# Fitting a minibinder to a DUF3783 protein

How can a small helical protein cover greasy side chains while also accommodating exposed backbone groups and scattered charges? That is the problem posed by this site on a DUF3783 domain-containing protein from Desulfobacterales.

Target sequence: MTEAGTFNKVEKSDRQMYGERKIIVCGYPATEHLLIQAVIGRTGISDLPVAFADESCLEKTLKEIIALPDMFGLAANSRMRRAVILSGITNEELHHIMDSYRAIGLPGQLWATLTPTSEGWTLKALLDELSAEREAFRKRQTN

Starting 88-residue binder: MSKELRKELLDLVQLFIDEAKAGNGIPPSVFLDLLETYAYRIKKKHKEDEDAEEVYEELLRKIEAIRKGEQKIIDGLEEFKEYLENFQ

Folding the sequences together gives this model.
């Protein structure tokens, strides 16, 4: 049994983060797409559309990608950096998704949630920034 | 800056400092995204306060410095807390 998440002190209820509900899954090979759908399904989260972003999405803004239909890009292969970008979910849903992902043991991926700043960035710019950020944080840690 | 805006932002920043110290298990990228999102809500709530945009933009600059590795999360947030406390 899990208490409400880390940030419940401010409002006492799960807070929905910024944006329309969507999960953007970037850079996964087509052979893993059914597994990703199962991972999301096991969370029990309803009404969470999925976009499988591939290289055709690199010049689209996150806002444009969020507007794509549910299951866009299913089975399209991609070799982009692996990332999961979450929009419009609650803090509780965030934890469930992350826990479900960790349980399956897929290779590490970049994580982000949509913000007022990033919604206007291209997917390419966001992935570049997330990669640079991960490297900067890694350099601060001892091996 | 109104008392309410200052209080809400200070409370938010302190919450995030406390969570960073406790080790919350959230990736740093998401932690910072959430801080931006919650601060954005506070700014919108106080849109009639002429200082709201300025202090929000300062938080974004602090977040960017943290993302680039120029400051540790806790150090940057403590500096922003001091900025808020000293804002005239």
């Amino acid at each position: 049994m899990t208490e409400a998440g880390t940030f419940n002190k401010v409002e006492k209820s799960d807070r929905q983060m910024y944006g329309e509900r969507k999960i953007i899954v970037c850079g996964y090979p087509a052979t893993e797409h059914l597994l990703i759908q199962a991972v999301i399904g096991r969370t029990g989260i309803s009404d969470l559309p999925v976009a499988f972003a591939d290289e055709s999405c690199l010049e689209k803004t996150l806002k444009e990608i969020i507007a794509l239909p549910d299951m866009f890009g299913l089975a399209a292969n991609s070799r982009m950096r692996r990332a999961v970008i979450l929009s419009g979910i609650t803090n509780e849903e965030l934890h469930h998704i992350m826990d479900s992902y960790r349980a399956i043991g897929l290779p590490g991926q970049l994580w982000a949630t949509l913000t007022p700043t990033s919604e206007g960035w291209t997917l390419k710019a966001l992935l570049d920034e997330l990669s640079a950020e991960r490297e900067a944080f890694r350099k601060r840690q001892t091996n | 800056m109104s008392k309410e805006l200052r209080k809400e932002l200070l409370d938010l920043v302190q919450l995030f400092i406390d969570e960073a110290k406790a080790g919350n298990g959230i990736p740093p990228s998401v932690f910072l995204d959430l801080l931006e999102t919650y601060a954005y809500r506070i700014k919108k709530k106080h849109k009639e306060d002429e200082d709201a945009e300025e202090v929000y933009e300062e938080l974004l600059r602090k977040i960017e410095a943290i993302r680039k590795g120029e400051q540790k999360i806790i150090d940057g947030l403590e500096e922003f807390k001091e900025y808020l406390e000293n804002f005239q």

Every structure and outcome here is computed, and none is measured. Each mutation is made in the binder's running best, initially the starting design, and judged against it.

## Helix 2 and its neighbour, helix 1

Problem: What follows from changing serine 29 to proline, early in helix 2?

Solution: Predicted binding is reduced. Ser29 hydrogen-bonds to the backbone of target Trp111, whereas proline rests against target Glu133. Proline often suits the start of a helix, but it lacks the hydroxyl that seems to matter here.

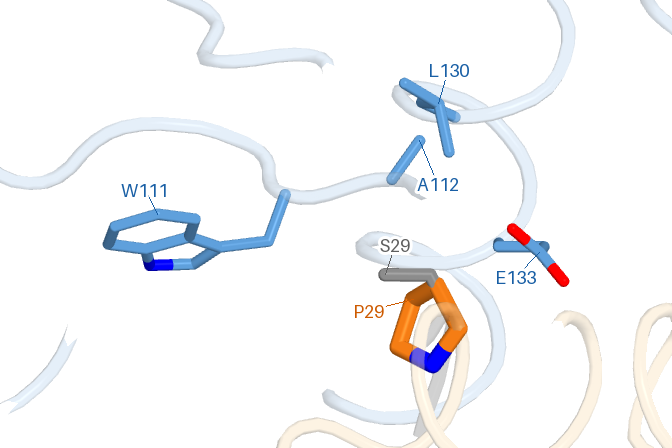
Serine 29 (gray) to proline (orange), with target Trp111 and Glu133 in blue. In every panel, a dashed line is a polar contact in that particular model; the description keeps to bonds found in a majority of the models.

Problem: How does trimming tyrosine 38 to alanine affect the design?

Solution: This mutant scores above the start and becomes the running best. The tyrosine lies against target Arg15, while alanine has no lasting partner. Losing a contact does not by itself explain the gain.

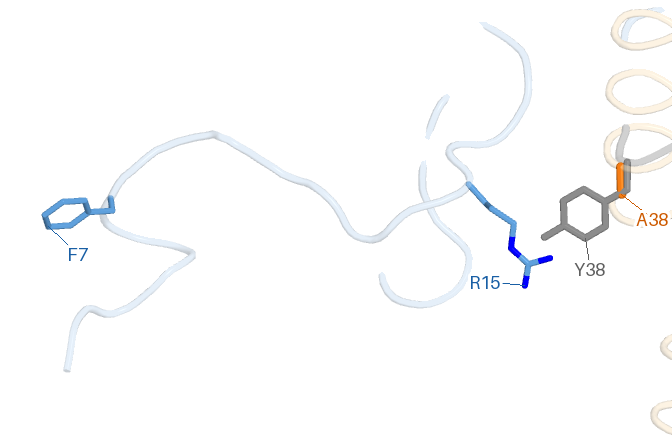
Tyrosine 38 to alanine, beside target Phe7 and Arg15.

Problem: In helix 1, what comes of changing leucine 15 to phenylalanine?

Solution: The mutation is predicted to be damaging. Leu15 makes no steady contact with the target, and the ring reaches target Met1 and Phe7. These added contacts leave the setback unexplained.

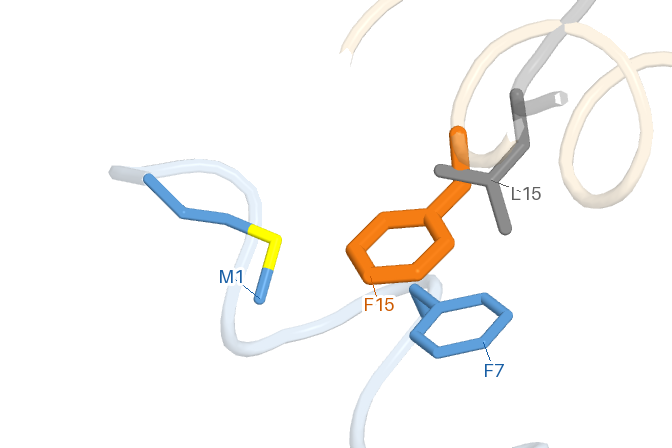
Leucine 15 to phenylalanine, with target Met1 and Phe7.

Problem: Back in helix 2, how does tyrosine 40 to arginine fare?

Solution: It scores far below the running best. Tyr40 nestles against target Tyr18 and Pro116; with arginine, the binder cannot be placed reliably. A flexible, charged chain is probably a poor substitute for a flat face against those rings.

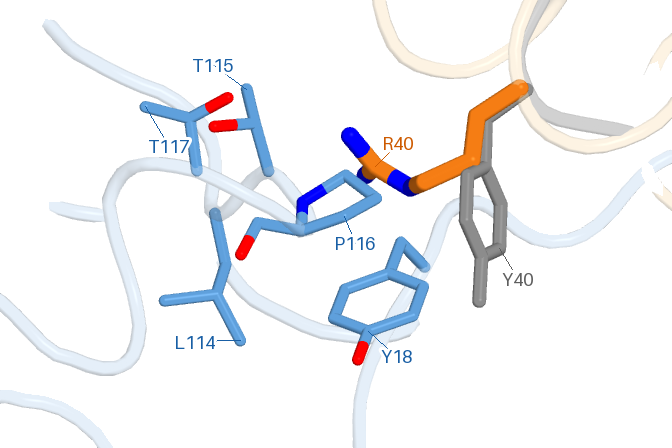
Tyrosine 40 to arginine, overlaid on the earlier pose near target Tyr18 and Pro116.

## The loops and the middle of helix 2

Problem: What does lysine 72 to tyrosine do in the loop before helix 4?

Solution: Predicted binding is essentially unchanged, so lysine stays. Both side chains meet target Arg140, and tyrosine also reaches target Asn143. Extra contact at the very end of the target chain appears to be worth little.

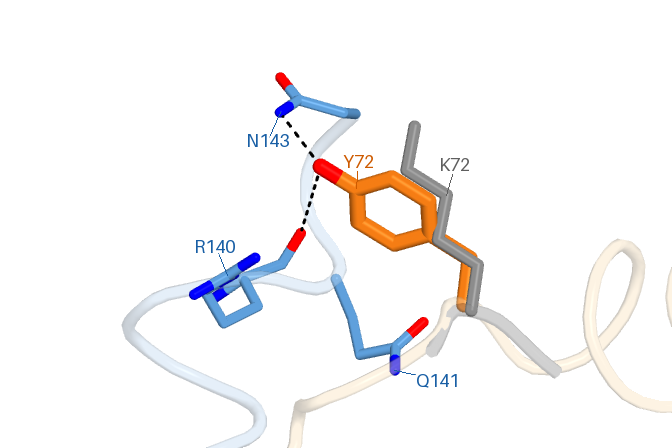
Lysine 72 to tyrosine, near target Arg140 and Asn143.

Problem: Changing threonine 37 to serine removes a methyl group. What results?

Solution: The mutation is predicted to be tolerated, without gain, and threonine remains. Contact with target Tyr18 gives way to a hydrogen bond with the backbone of target Leu114, plausibly an even trade.

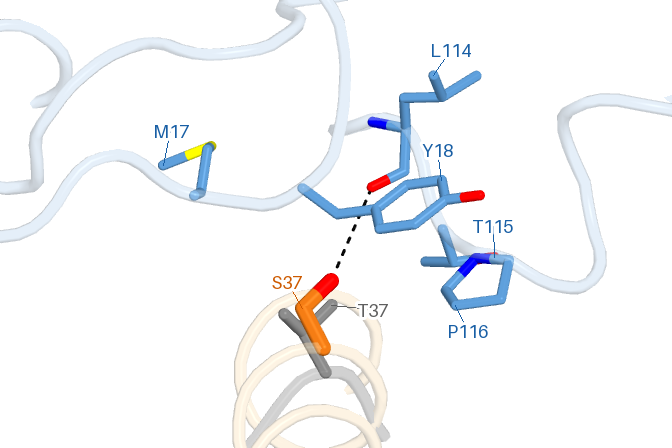
Threonine 37 to serine, with target Tyr18 and Leu114.

Problem: What is the effect of aspartate 33 to glutamine?

Solution: Predicted binding is sharply reduced. Asp33 hydrogen-bonds to the backbone of target Thr113 and sits against that residue and target Thr115. The mutant yields no trustworthy complex, suggesting that a longer, neutral side chain cannot reproduce this fit.

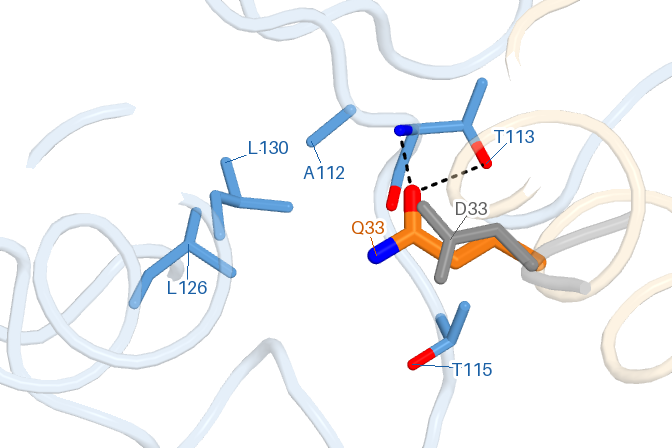
Aspartate 33 to glutamine, beside target Thr113 and Thr115.

Problem: In the loop before helix 2, how does isoleucine 26 to leucine compare?

Solution: It is predicted to be advantageous and joins Ala38 in the running best. Isoleucine touches target His95; leucine keeps that contact and adds target Met98. Moving the branch outward probably lets it fit against methionine's nonpolar side chain.

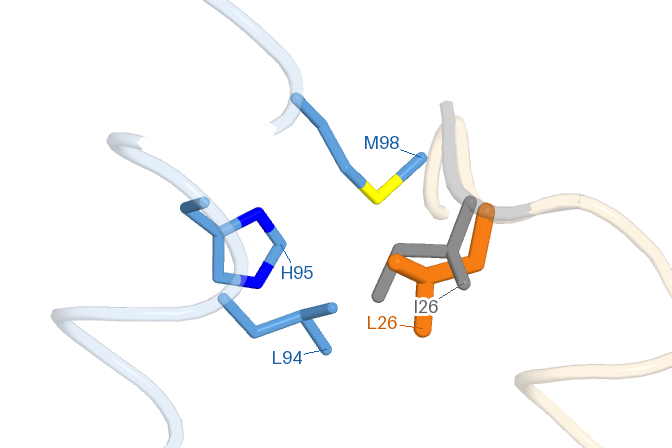
Isoleucine 26 to leucine, with target His95 and Met98.

## Around the edges of the interface

Problem: With Leu26 in the binder, what happens on reverting alanine 38 to tyrosine?

Solution: The mutant scores about level with the running best, which keeps alanine. Tyrosine now only grazes target Val10 and Asn91, while binder Thr37 gains target Met17 and loses target Thr115. Alanine's earlier advantage seems to depend on the surrounding design.

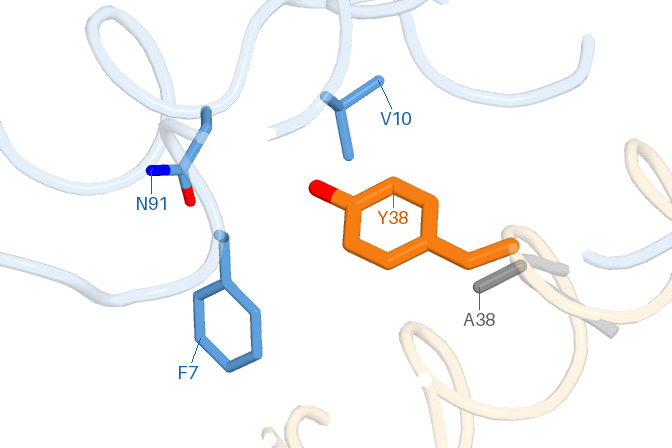
Alanine 38 to tyrosine, near target Val10 and Asn91.

Problem: How does leucine 15 to phenylalanine behave in this background?

Solution: Again it scores below the running best. Leu15 now touches target Val10, whereas the ring meets target Glu11. Phenylalanine loses with different partners in the two settings, so its bulk or shape may be the difficulty.

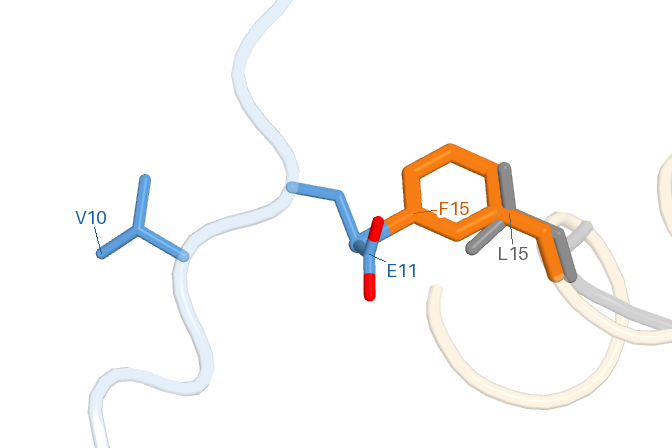
Leucine 15 to phenylalanine, with target Val10 and Glu11.

Problem: What comes of removing a charge through arginine 41 to alanine?

Solution: Predicted binding is about the same, and arginine is retained. Arg41 lies against the similarly charged target Arg15 and hydrogen-bonds to the backbone of target Gln16. Alanine gives up both, so relief from repulsion may offset the lost bond.

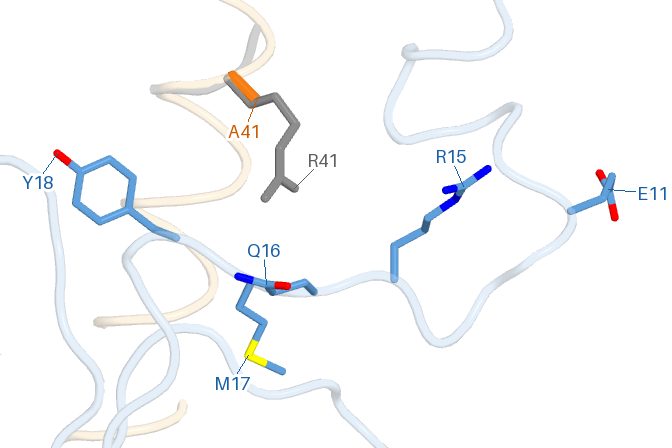
Arginine 41 to alanine, beside target Arg15 and Gln16.

Problem: How does the design respond to changing lysine 72 to asparagine?

Solution: This mutation is predicted to be tolerated but is not carried forward. Lys72 now touches target Asn143, while asparagine meets target Arg140. The position appears to need no particular chemistry.

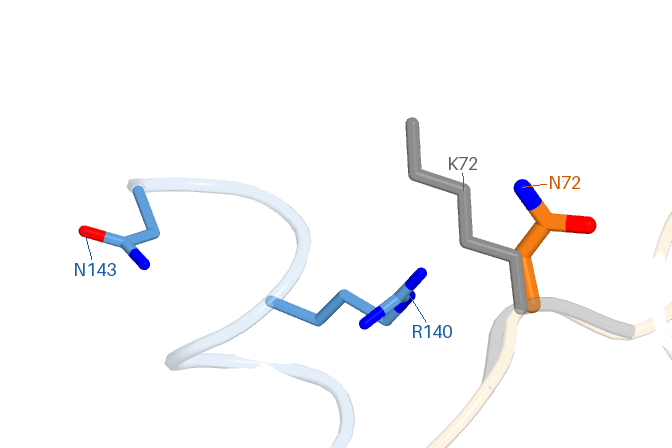
Lysine 72 to asparagine, near target Arg140 and Asn143.

## Along the face of helix 2

Problem: Target Glu133 lies near binder position 29. What does serine 29 to lysine do?

Solution: The mutant scores far below the running best. Lysine contacts target Ala112, Leu130 and Glu133 but forfeits serine's bond to the backbone of target Trp111. Broader contact apparently cannot replace a small, well-placed hydroxyl.

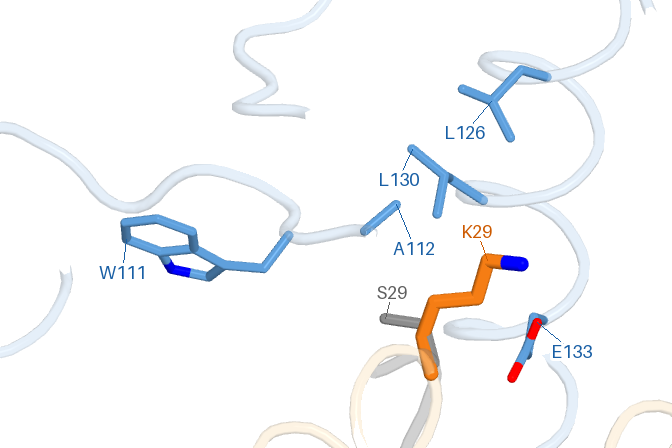
Serine 29 to lysine, among target Trp111, Ala112, Leu130 and Glu133.

Problem: What about the opposite charge, serine 29 to aspartate?

Solution: Predicted binding is greatly reduced. No reliable arrangement emerges, so its contacts are unknown. Unlike serine, aspartate cannot donate a side-chain hydrogen bond to the backbone of target Trp111, and it may also repel target Glu133.

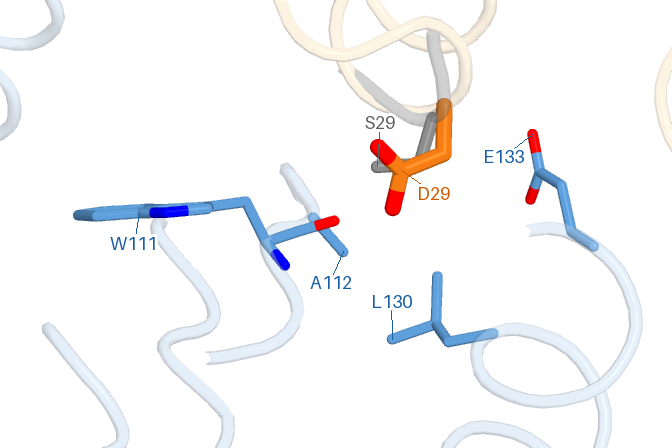
Serine 29 to aspartate, overlaid on the earlier pose near target Trp111 and Glu133.

Problem: What follows from changing tyrosine 40 to leucine?

Solution: It is predicted to be severely damaging. The tyrosine's fit against target Tyr18 and Pro116 gives way to an uncertain placement of the binder. Taken with the arginine mutant, this suggests that the ring's shape and reach matter beyond simple hydrophobicity.

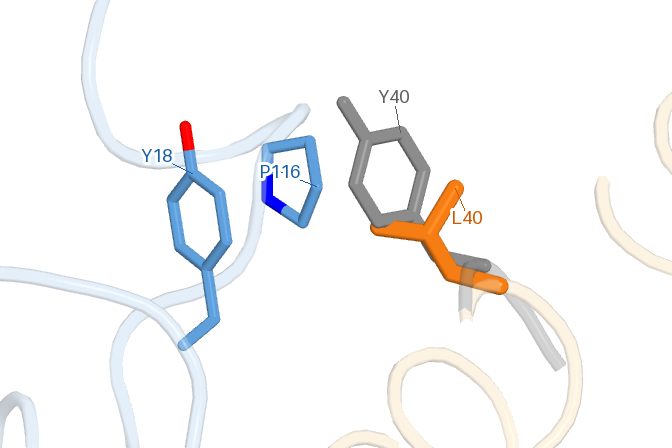
Tyrosine 40 to leucine, with target Tyr18 and Pro116.

Problem: How does arginine 41 to glutamine, polar but uncharged, perform?

Solution: Predicted binding is effectively unchanged, and arginine stays. Glutamine holds neither of arginine's contacts with target Arg15 and Gln16. As with alanine, their net value appears small.

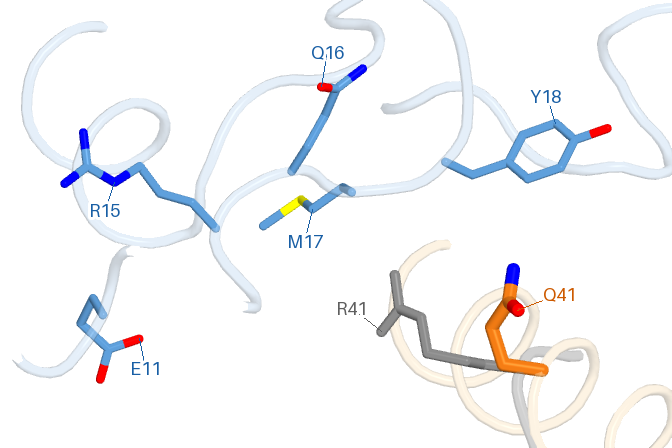
Arginine 41 to glutamine, beside target Arg15 and Gln16.

## The interface as a whole

The overall best design carries tyrosine 38 to alanine and isoleucine 26 to leucine. It scores far above the start, and its interface is predicted with confidence.

Final sequence: MSKELRKELLDLVQLFIDEAKAGNGLPPSVFLDLLETAAYRIKKKHKEDEDAEEVYEELLRKIEAIRKGEQKIIDGLEEFKEYLENFQ

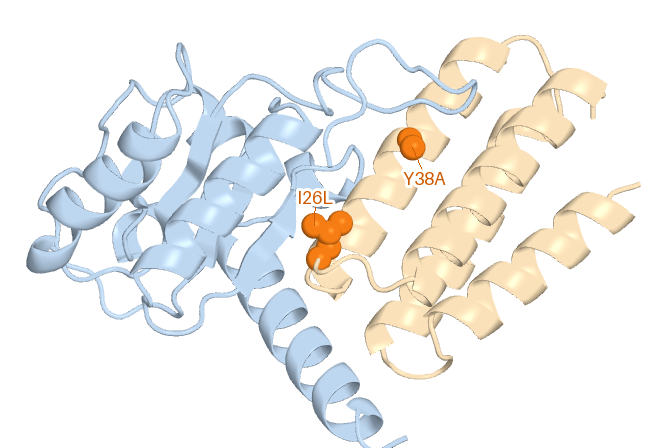
The final complex, with the target pale blue, the binder pale orange, and binder Leu26 and Ala38 as orange spheres.

The predictions favor a binder anchored by helix 2: a small hydroxyl at position 29 for the backbone of target Trp111, a short carboxylate at 33 for the backbone of target Thr113, and an aromatic ring at 40 against target Tyr18 and Pro116. In the preceding loop, they prefer leucine at 26 against target His95 and Met98. Binder Pro27 and Val30 cover nearby nonpolar surface, though no mutant tests them.

Binder positions 37, 41 and 72 accept the alternatives tried, and alanine at 38 helps in one background only. The predictions argue against phenylalanine at 15, proline or a charge at 29, glutamine at 33, and giving up the ring at 40.